Researcher: The target is a bacterial L,D-TPase catalytic domain-containing protein.

Target sequence: MPARAQAVAAEVGDSGAEVARVRVEKAARRVILLDAEGRPLRVFTDIQLGPAPTGPKHFEGDGRTPEGHYTIDHGNPASAYHLSLHISYPDAADRAYAAAAGRAPGGQIFLHGQPNGFGPLRAPGDWTEGCIALKNSEIEEIWQRVGDGTPIDIVP

Starting minibinder sequence: SEEELKEFYKFVKEFKKETKKEIKELKKQKKENGGSGELDEKLKQKIQQAESLKRVLKIMMRQLKKMIKEAKKQ

A model of the two together, with the target as the first chain:
Amino acid sequence: MPARAQAVAAEVGDSGAEVARVRVEKAARRVILLDAEGRPLRVFTDIQLGPAPTGPKHFEGDGRTPEGHYTIDHGNPASAYHLSLHISYPDAADRAYAAAAGRAPGGQIFLHGQPNGFGPLRAPGDWTEGCIALKNSEIEEIWQRVGDGTPIDIVP
Amino acid sequence: SEEELKEFYKFVKEFKKETKKEIKELKKQKKENGGSGELDEKLKQKIQQAESLKRVLKIMMRQLKKMIKEAKKQ
Repeated sequence: MPARAQAVAAEVGDSGAEVARVRVEKAARRVILLDAEGRPLRVFTDIQLGPAPTGPKHFEGDGRTPEGHYTIDHGNPASAYHLSLHISYPDAADRAYAAAAGRAPGGQIFLHGQPNGFGPLRAPGDWTEGCIALKNSEIEEIWQRVGDGTPIDIVP
Repeated sequence: SEEELKEFYKFVKEFKKETKKEIKELKKQKKENGGSGELDEKLKQKIQQAESLKRVLKIMMRQLKKMIKEAKKQ
């Protein structure tokens, strides 16, 4: 019996279907748009993170990308990075963790594109200070499909 | 390739230099504007964005330097 029958069709997904949540897989370097049943509608690869890409963000300036359960809560169409969607880091637990260490938790964590003025160029590696960078066409697609209030889960 | 990385490093370095000039010009405009009103808030936001971009460009240059060094070892 064939072990793999129709797996390819599930990866492409219906681009018109409603996105219910977003998942960021830091180690795999993927952003995944999911429907209400948790099925992948769209997968973006080779995303870029902060320069310390392993482990959750704890403090302002640590170069880490958050891990946890957040909300995409507003967008900036006049971003220095093409388009930006704000992620609700820090949450109450993040703030409490940083405060216990006498530190600021940081903030201003976004999904965004590439720097304005780069044209087709894309710097390699993890350069974002903790944000999650995609290609400009990819953040455009997310912008159009993901509304304010959409949950975003950022995992290792 | 090493040559492509060096060209990109040069581009990012020049981009950072231009961003520094933009920050200086925006700060001059903000000072001349008198420190209040809608234009002042827009200038403040533009300065903050440009300062953030400058920091990101520094990170990119560090990472490109590392990659160039690694490519030379090959």

Modeller: All structures and binding changes here are computed predictions of each variant's interface, not measurements.

Researcher: After V56T and L64V in the binder's second helix, does binding go down?

Modeller: No, predicted binding goes up, and this variant becomes the reference. Binder Val56 rests against target Trp127 and Glu129. Threonine, similar in size but bearing a hydroxyl, keeps Trp127, gives up Glu129 and hydrogen-bonds to target Tyr81. Binder Gln49 and Ser52 also gain hydrogen bonds, to the target's Ala80 backbone and Tyr81 respectively, while binder Phe8 loses target Leu121 and Arg122. Binder residue 64 touches target Pro124 either way. The new polar network may explain the gain, but neither edit is isolated.

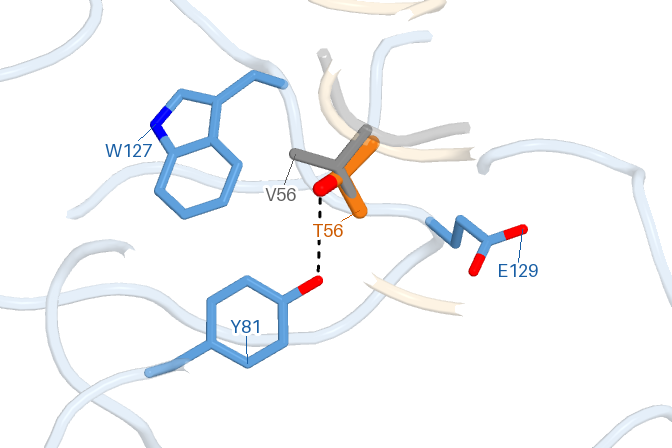
V56T, with the old side chain gray, the new one orange, and target Tyr81, Trp127 and Glu129 blue. Here and below, any dashes link polar atoms that lie close in one sampled model; the text goes by what most predictions agree on, which may be fewer bonds.

Researcher: What does R55K, in the same helix, do to affinity?

Modeller: It lowers predicted affinity. Lysine keeps arginine's salt bridge and packing with target Glu129, but binder Gln49 and Ser52 lose their hydrogen bonds to target Ala80 and Tyr81. Arginine's longer reach and broader charged group may hold the helix where those bonds can form.

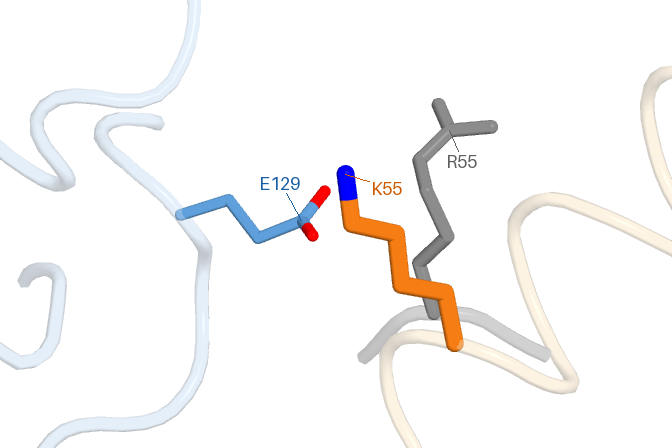
R55K beside target Glu129.

Researcher: Consider F8T with F15S, in the first helix. Do they raise, lower or preserve binding?

Modeller: They lower predicted binding sharply. In the reference, binder Phe8 lies against target Phe118, Ala123 and Pro124, and binder Phe15 against target Gly117 and Phe118. The variant cannot be placed reliably on the target. Small polar side chains probably fail to cover this nonpolar loop, though either edit could be responsible.

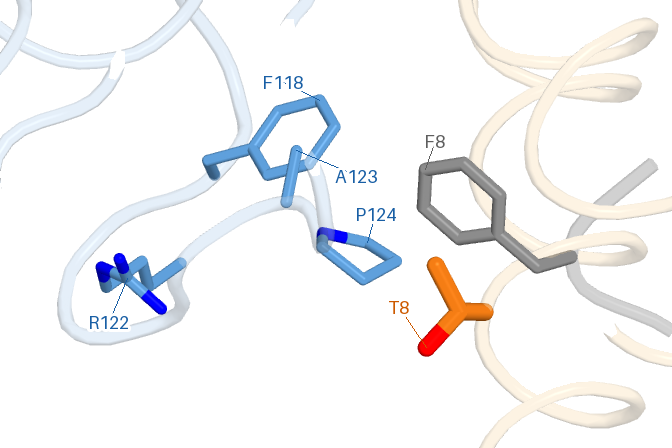
F8T with target Phe118, Arg122, Ala123 and Pro124.

Researcher: Is Q49Y with R55K, both in the second helix, predicted to improve on the reference?

Modeller: No, it is a large predicted step backward. Binder Gln49 touches target Ala80 and bonds to its backbone, whereas tyrosine only grazes target Asn76 and Ala78. Binder Lys55 keeps the salt bridge, and Ser52 again loses its bonds to target Tyr81. Since R55K alone costs less, the tyrosine appears to add harm.

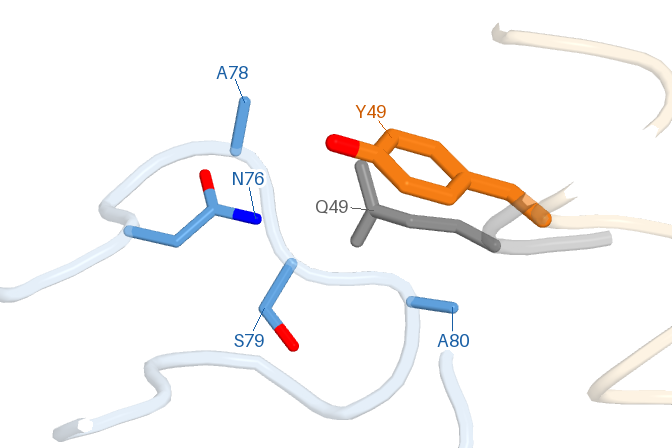
Q49Y near target Asn76, Ala78, Ser79 and Ala80.

Researcher: Label L53W with M67W, in the second helix, as gain, loss or neutral.

Modeller: A large loss in predicted binding. Binder Leu53 sits against target Tyr81 and Pro115, and binder Met67 against target Pro124. With the tryptophans, no dependable binding arrangement emerges. One or both rings may be too bulky, however well their hydrophobicity suits prolines.

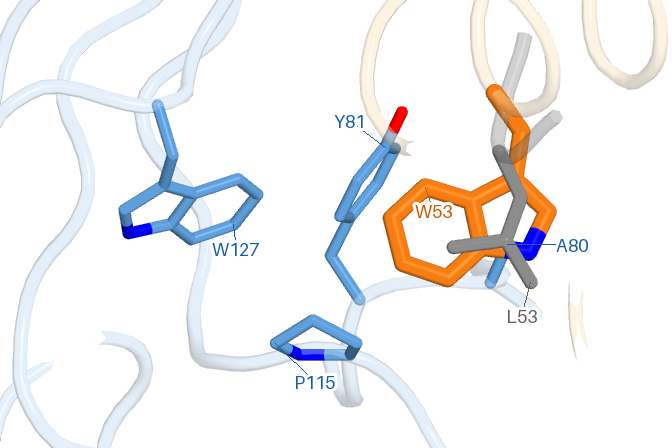
L53W among target Ala80, Tyr81, Pro115 and Trp127.

Researcher: Would F8I with F11V, in the first helix, make a stronger or weaker candidate?

Modeller: Much weaker, the prediction suggests. The edits remove binder Phe8's ring from target Phe118, Ala123 and Pro124, and binder Phe11's from target Phe118 and Leu121, leaving the binder's placement uncertain. Both replacements are nonpolar, so size or aromatic shape probably matters at one or both positions.

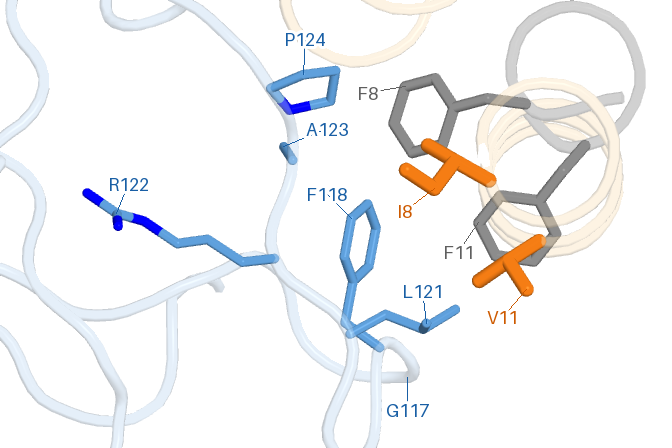
F8I and F11V by the target loop, including Phe118, Leu121 and Pro124.

Researcher: After Q49N, does binding go down?

Modeller: No, predicted binding rises, and Q49N joins V56T and L64V in the reference. Asparagine keeps glutamine's amide on a side chain one carbon shorter. It still touches target Ala80, but its hydrogen bond moves from the backbone of Ala80 to that of target Ala78. The shorter chain may give up less freedom in making its bond.

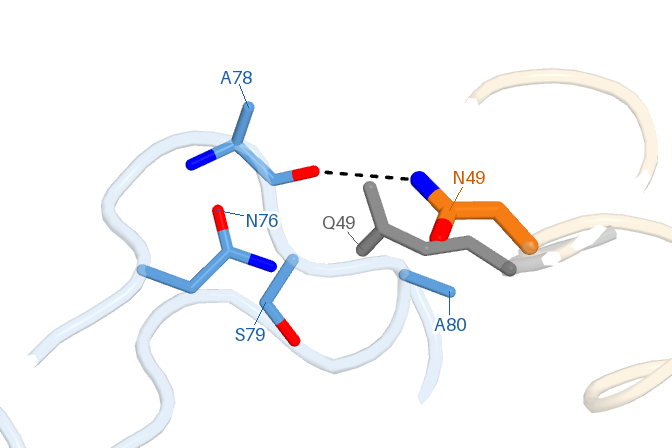
Q49N near target Asn76, Ala78, Ser79 and Ala80.

Researcher: What do V12N and M60K, one in each helix, do to affinity?

Modeller: They greatly reduce predicted affinity, and the variant has no trustworthy docked position. Binder Val12 only brushes target Phe118, but binder Met60 nestles among target Pro115, Phe118, Ala123 and Trp127. Burying lysine's charge there should be costly, which makes M60K the likelier cause, although V12N cannot be excluded.

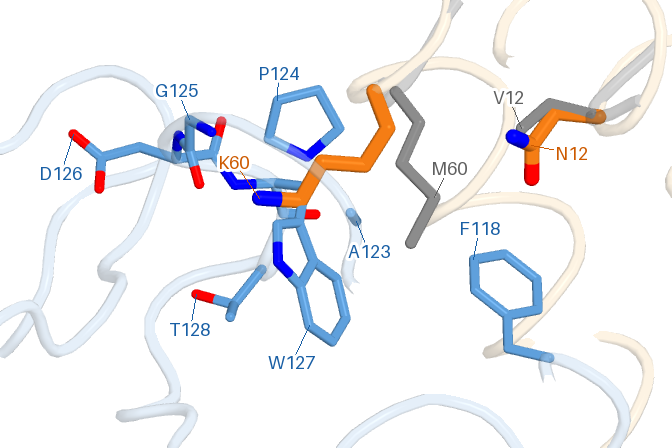
M60K and V12N laid onto the reference's pose, with target residues including Phe118, Ala123 and Trp127.

Researcher: Consider F11I with I59F. Is binding raised, lowered or preserved?

Modeller: Lowered a great deal, by prediction. Binder Ile11 keeps target Leu121 but loses Phe118. On the second helix, binder Ile59 touches target Pro51, Trp127 and Glu129, and phenylalanine there loses Glu129. Binder Gln63 also loses its hydrogen bond to the target's Asp126 backbone. Both helices seem to fit less well, so neither edit can take the blame alone.

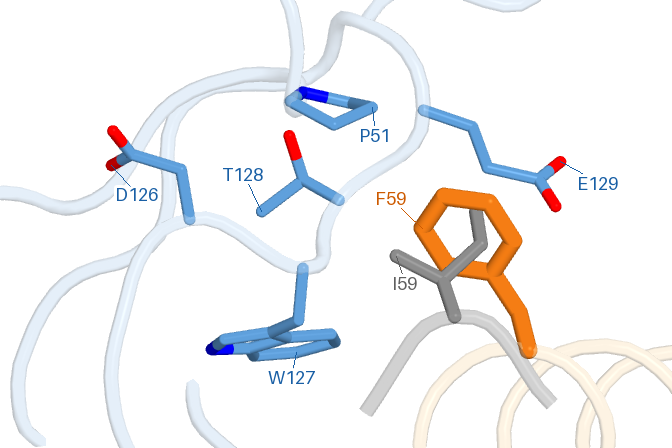
I59F with target Pro51 and Asp126 through Glu129.

Researcher: Is T56Y predicted to improve on the reference?

Modeller: No, it is a major setback for predicted binding. Tyrosine keeps threonine's packing with target Tyr81 and Trp127 and adds Thr128 and Glu129, but loses the hydrogen bond to Tyr81. Binder Asn49 parts from target Ala78 and Ala80, and binder Ser52's backbone no longer bonds to target Tyr81. The large ring plausibly wedges the polar network apart, which the extra packing does not repay.

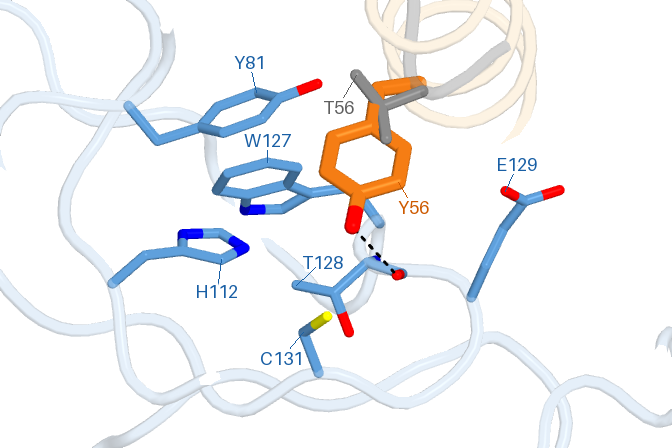
T56Y among target residues including Tyr81, Trp127, Thr128 and Glu129.

Researcher: Is V12Y with N49W a gain, a loss or neutral?

Modeller: A heavy predicted loss. Large rings replace binder Val12, at the edge of target Phe118, and binder Asn49, whose amide bonds to target Ala78. The resulting complex is too uncertain to read contacts from. Crowding at either site and loss of the amide are both possible causes.

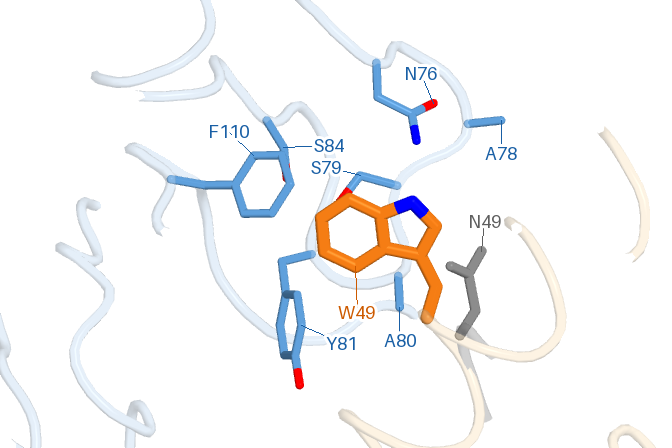
N49W near target residues including Ala78, Ala80 and Tyr81.

Researcher: Would F8L with L53F be a stronger or weaker candidate?

Modeller: Far weaker, as modelled, with no reliable fit to the target. Binder Phe8 gives up the ring that covers target Phe118, Ala123 and Pro124, while binder Leu53, which touches target Pro115 in this reference, acquires one. Position 8 may need its ring and position 53 may lack room for one, but the paired edits cannot separate these ideas.

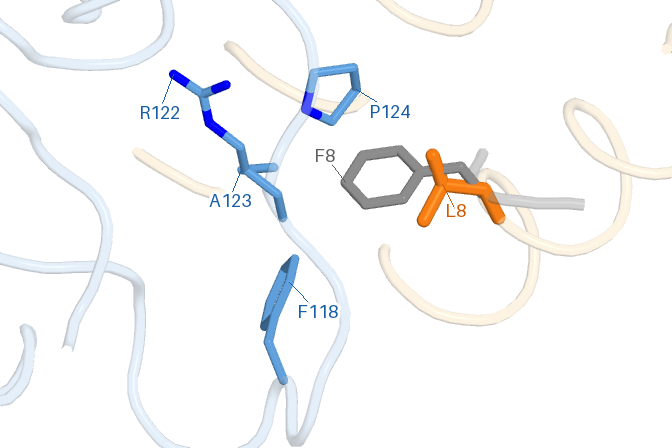
F8L with target Phe118, Arg122, Ala123 and Pro124.

Researcher: After N49Q and S52R, a turn apart on the second helix, does binding go down?

Modeller: Yes, predicted binding goes down. Binder residue 49 shifts its hydrogen bond from the target's Ala78 backbone back to Ala80. Binder Arg52 trades serine's bonds to target Tyr81 for a salt bridge with target Glu129, plus packing and a backbone hydrogen bond at target Gln108. Binder Leu53 regains target Tyr81. Undoing Q49N could explain the decline by itself, so arginine's own effect is unclear, but its new contacts do not make up the difference.

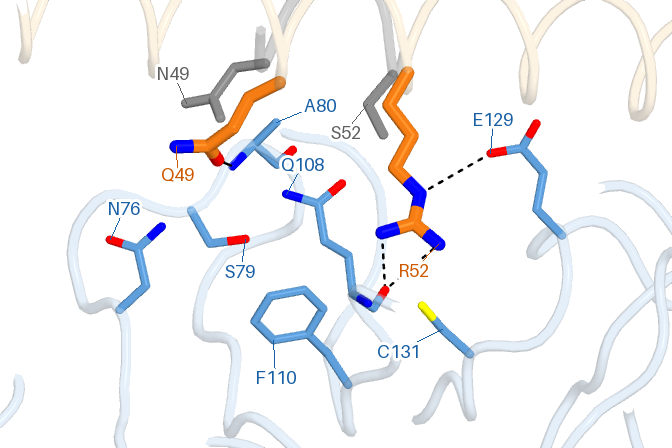
S52R and N49Q with target residues including Ala80, Gln108 and Glu129.

Researcher: What does N49V do to affinity?

Modeller: It lowers predicted affinity steeply. Valine still touches target Ala80, but its side chain cannot hydrogen-bond to the target's Ala78 backbone. Binder Arg55 also loses its packing against target Glu129. This single edit suggests that binder position 49 needs a hydrogen-bonding group as well as contact.

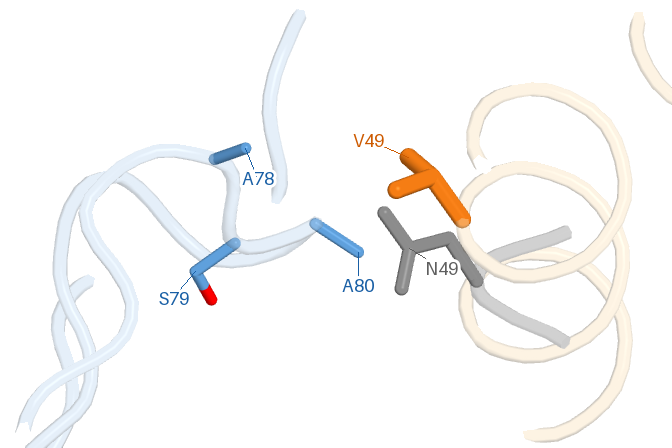
N49V beside target Ala78, Ser79 and Ala80.

Researcher: Consider I59H. Does it raise, lower or preserve binding?

Modeller: It lowers computed binding severely. Histidine keeps isoleucine's contacts with target Pro51 and Trp127 but loses Glu129, against which binder Arg55 also stops packing. Phenylalanine misses the same target residue, so a flat ring, polar or not, may suit this site less well than a branched aliphatic chain.

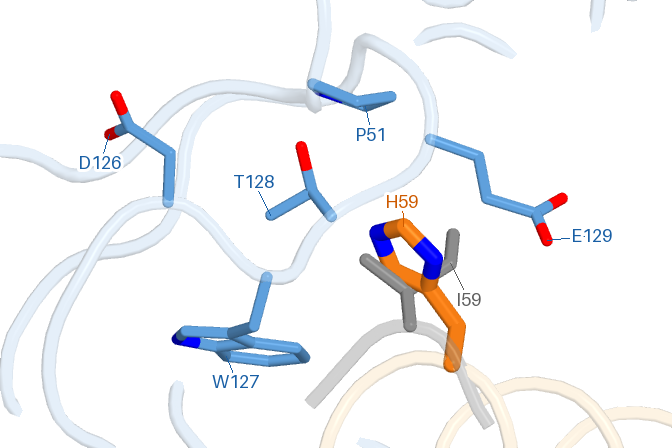
I59H with target Pro51 and Asp126 through Glu129.

Researcher: Is I59V predicted to be an improvement?

Modeller: No, a predicted step backward, though smaller than with histidine. Valine, one carbon short of isoleucine, keeps target Trp127 and Glu129 but no longer reaches Pro51. Binder Arg55 loses both its salt bridge and its packing with target Glu129. New contacts from binder Leu5 to target Pro124 and binder Met67 to target Gly125 do not compensate. Isoleucine's length seems to count along with its shape.

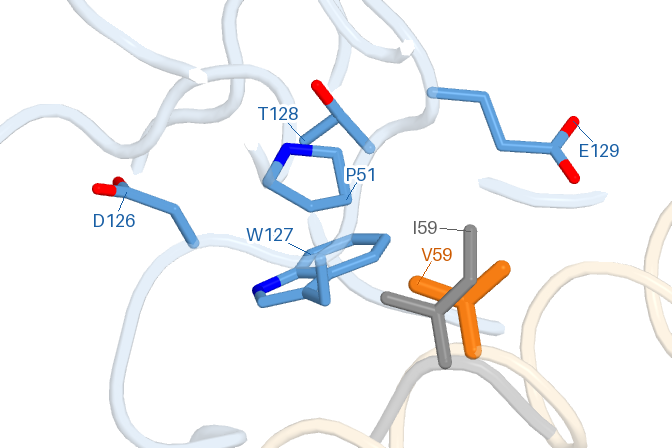
I59V with target Pro51 and Asp126 through Glu129.

Researcher: Label R62V, in the second helix, as gain, loss or neutral.

Modeller: Neutral: predicted binding is about the same, and the edit is not carried forward. Neither arginine nor valine at binder position 62 makes lasting contact with the target, which probably explains why removing the charge matters so little.

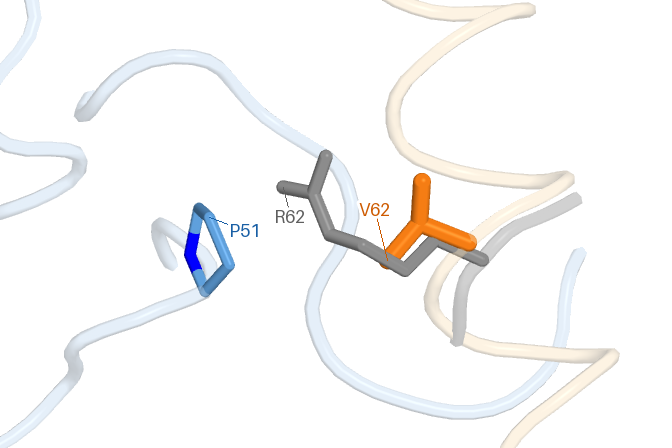
R62V with target Pro51.

Researcher: Which design is best overall?

Modeller: The one carrying Q49N, V56T and L64V. It is predicted to bind far better than the start, and its interface is modelled with confidence.

Final sequence: SEEELKEFYKFVKEFKKETKKEIKELKKQKKENGGSGELDEKLKQKIQNAESLKRTLKIMMRQVKKMIKEAKKQ

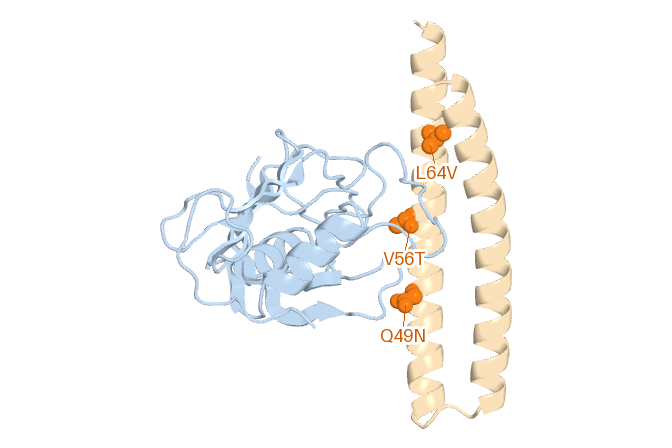
The whole final complex, with the target pale blue, the binder pale orange and side chains that differ from the start as orange spheres.

Researcher: What does this target want from a binder?

Modeller: The predictions favor a nonpolar face fitted to the target's loops. On the binder's first helix, aromatic Phe8, Phe11 and Phe15 gather around target Phe118. On the second, Leu53, Leu57, Met60, Val64 and Met67 cover target Pro115, Phe118, Ala123, Pro124 and Trp127. Support for these comes from contacts and paired edits, so their individual importance is uncertain. Single edits favor isoleucine at binder position 59, spanning target Pro51, Trp127 and Glu129.

Beside that face, they favor compact polar side chains: binder Asn49 bonding to the target's Ala78 backbone, and binder Ser52 and Thr56 bonding to target Tyr81. Arginine is preferred to lysine at binder position 55, opposite target Glu129, and binder Gln63 adds a bond to the target's Asp126 backbone.

They argue against rings at binder positions 49, 56 and 59, against losing the amide at 49, and against shortening 59. Less certainly, they disfavor shrinking the first helix's phenylalanines, adding bulk at 12, 53 or 67, and placing a charge at 60.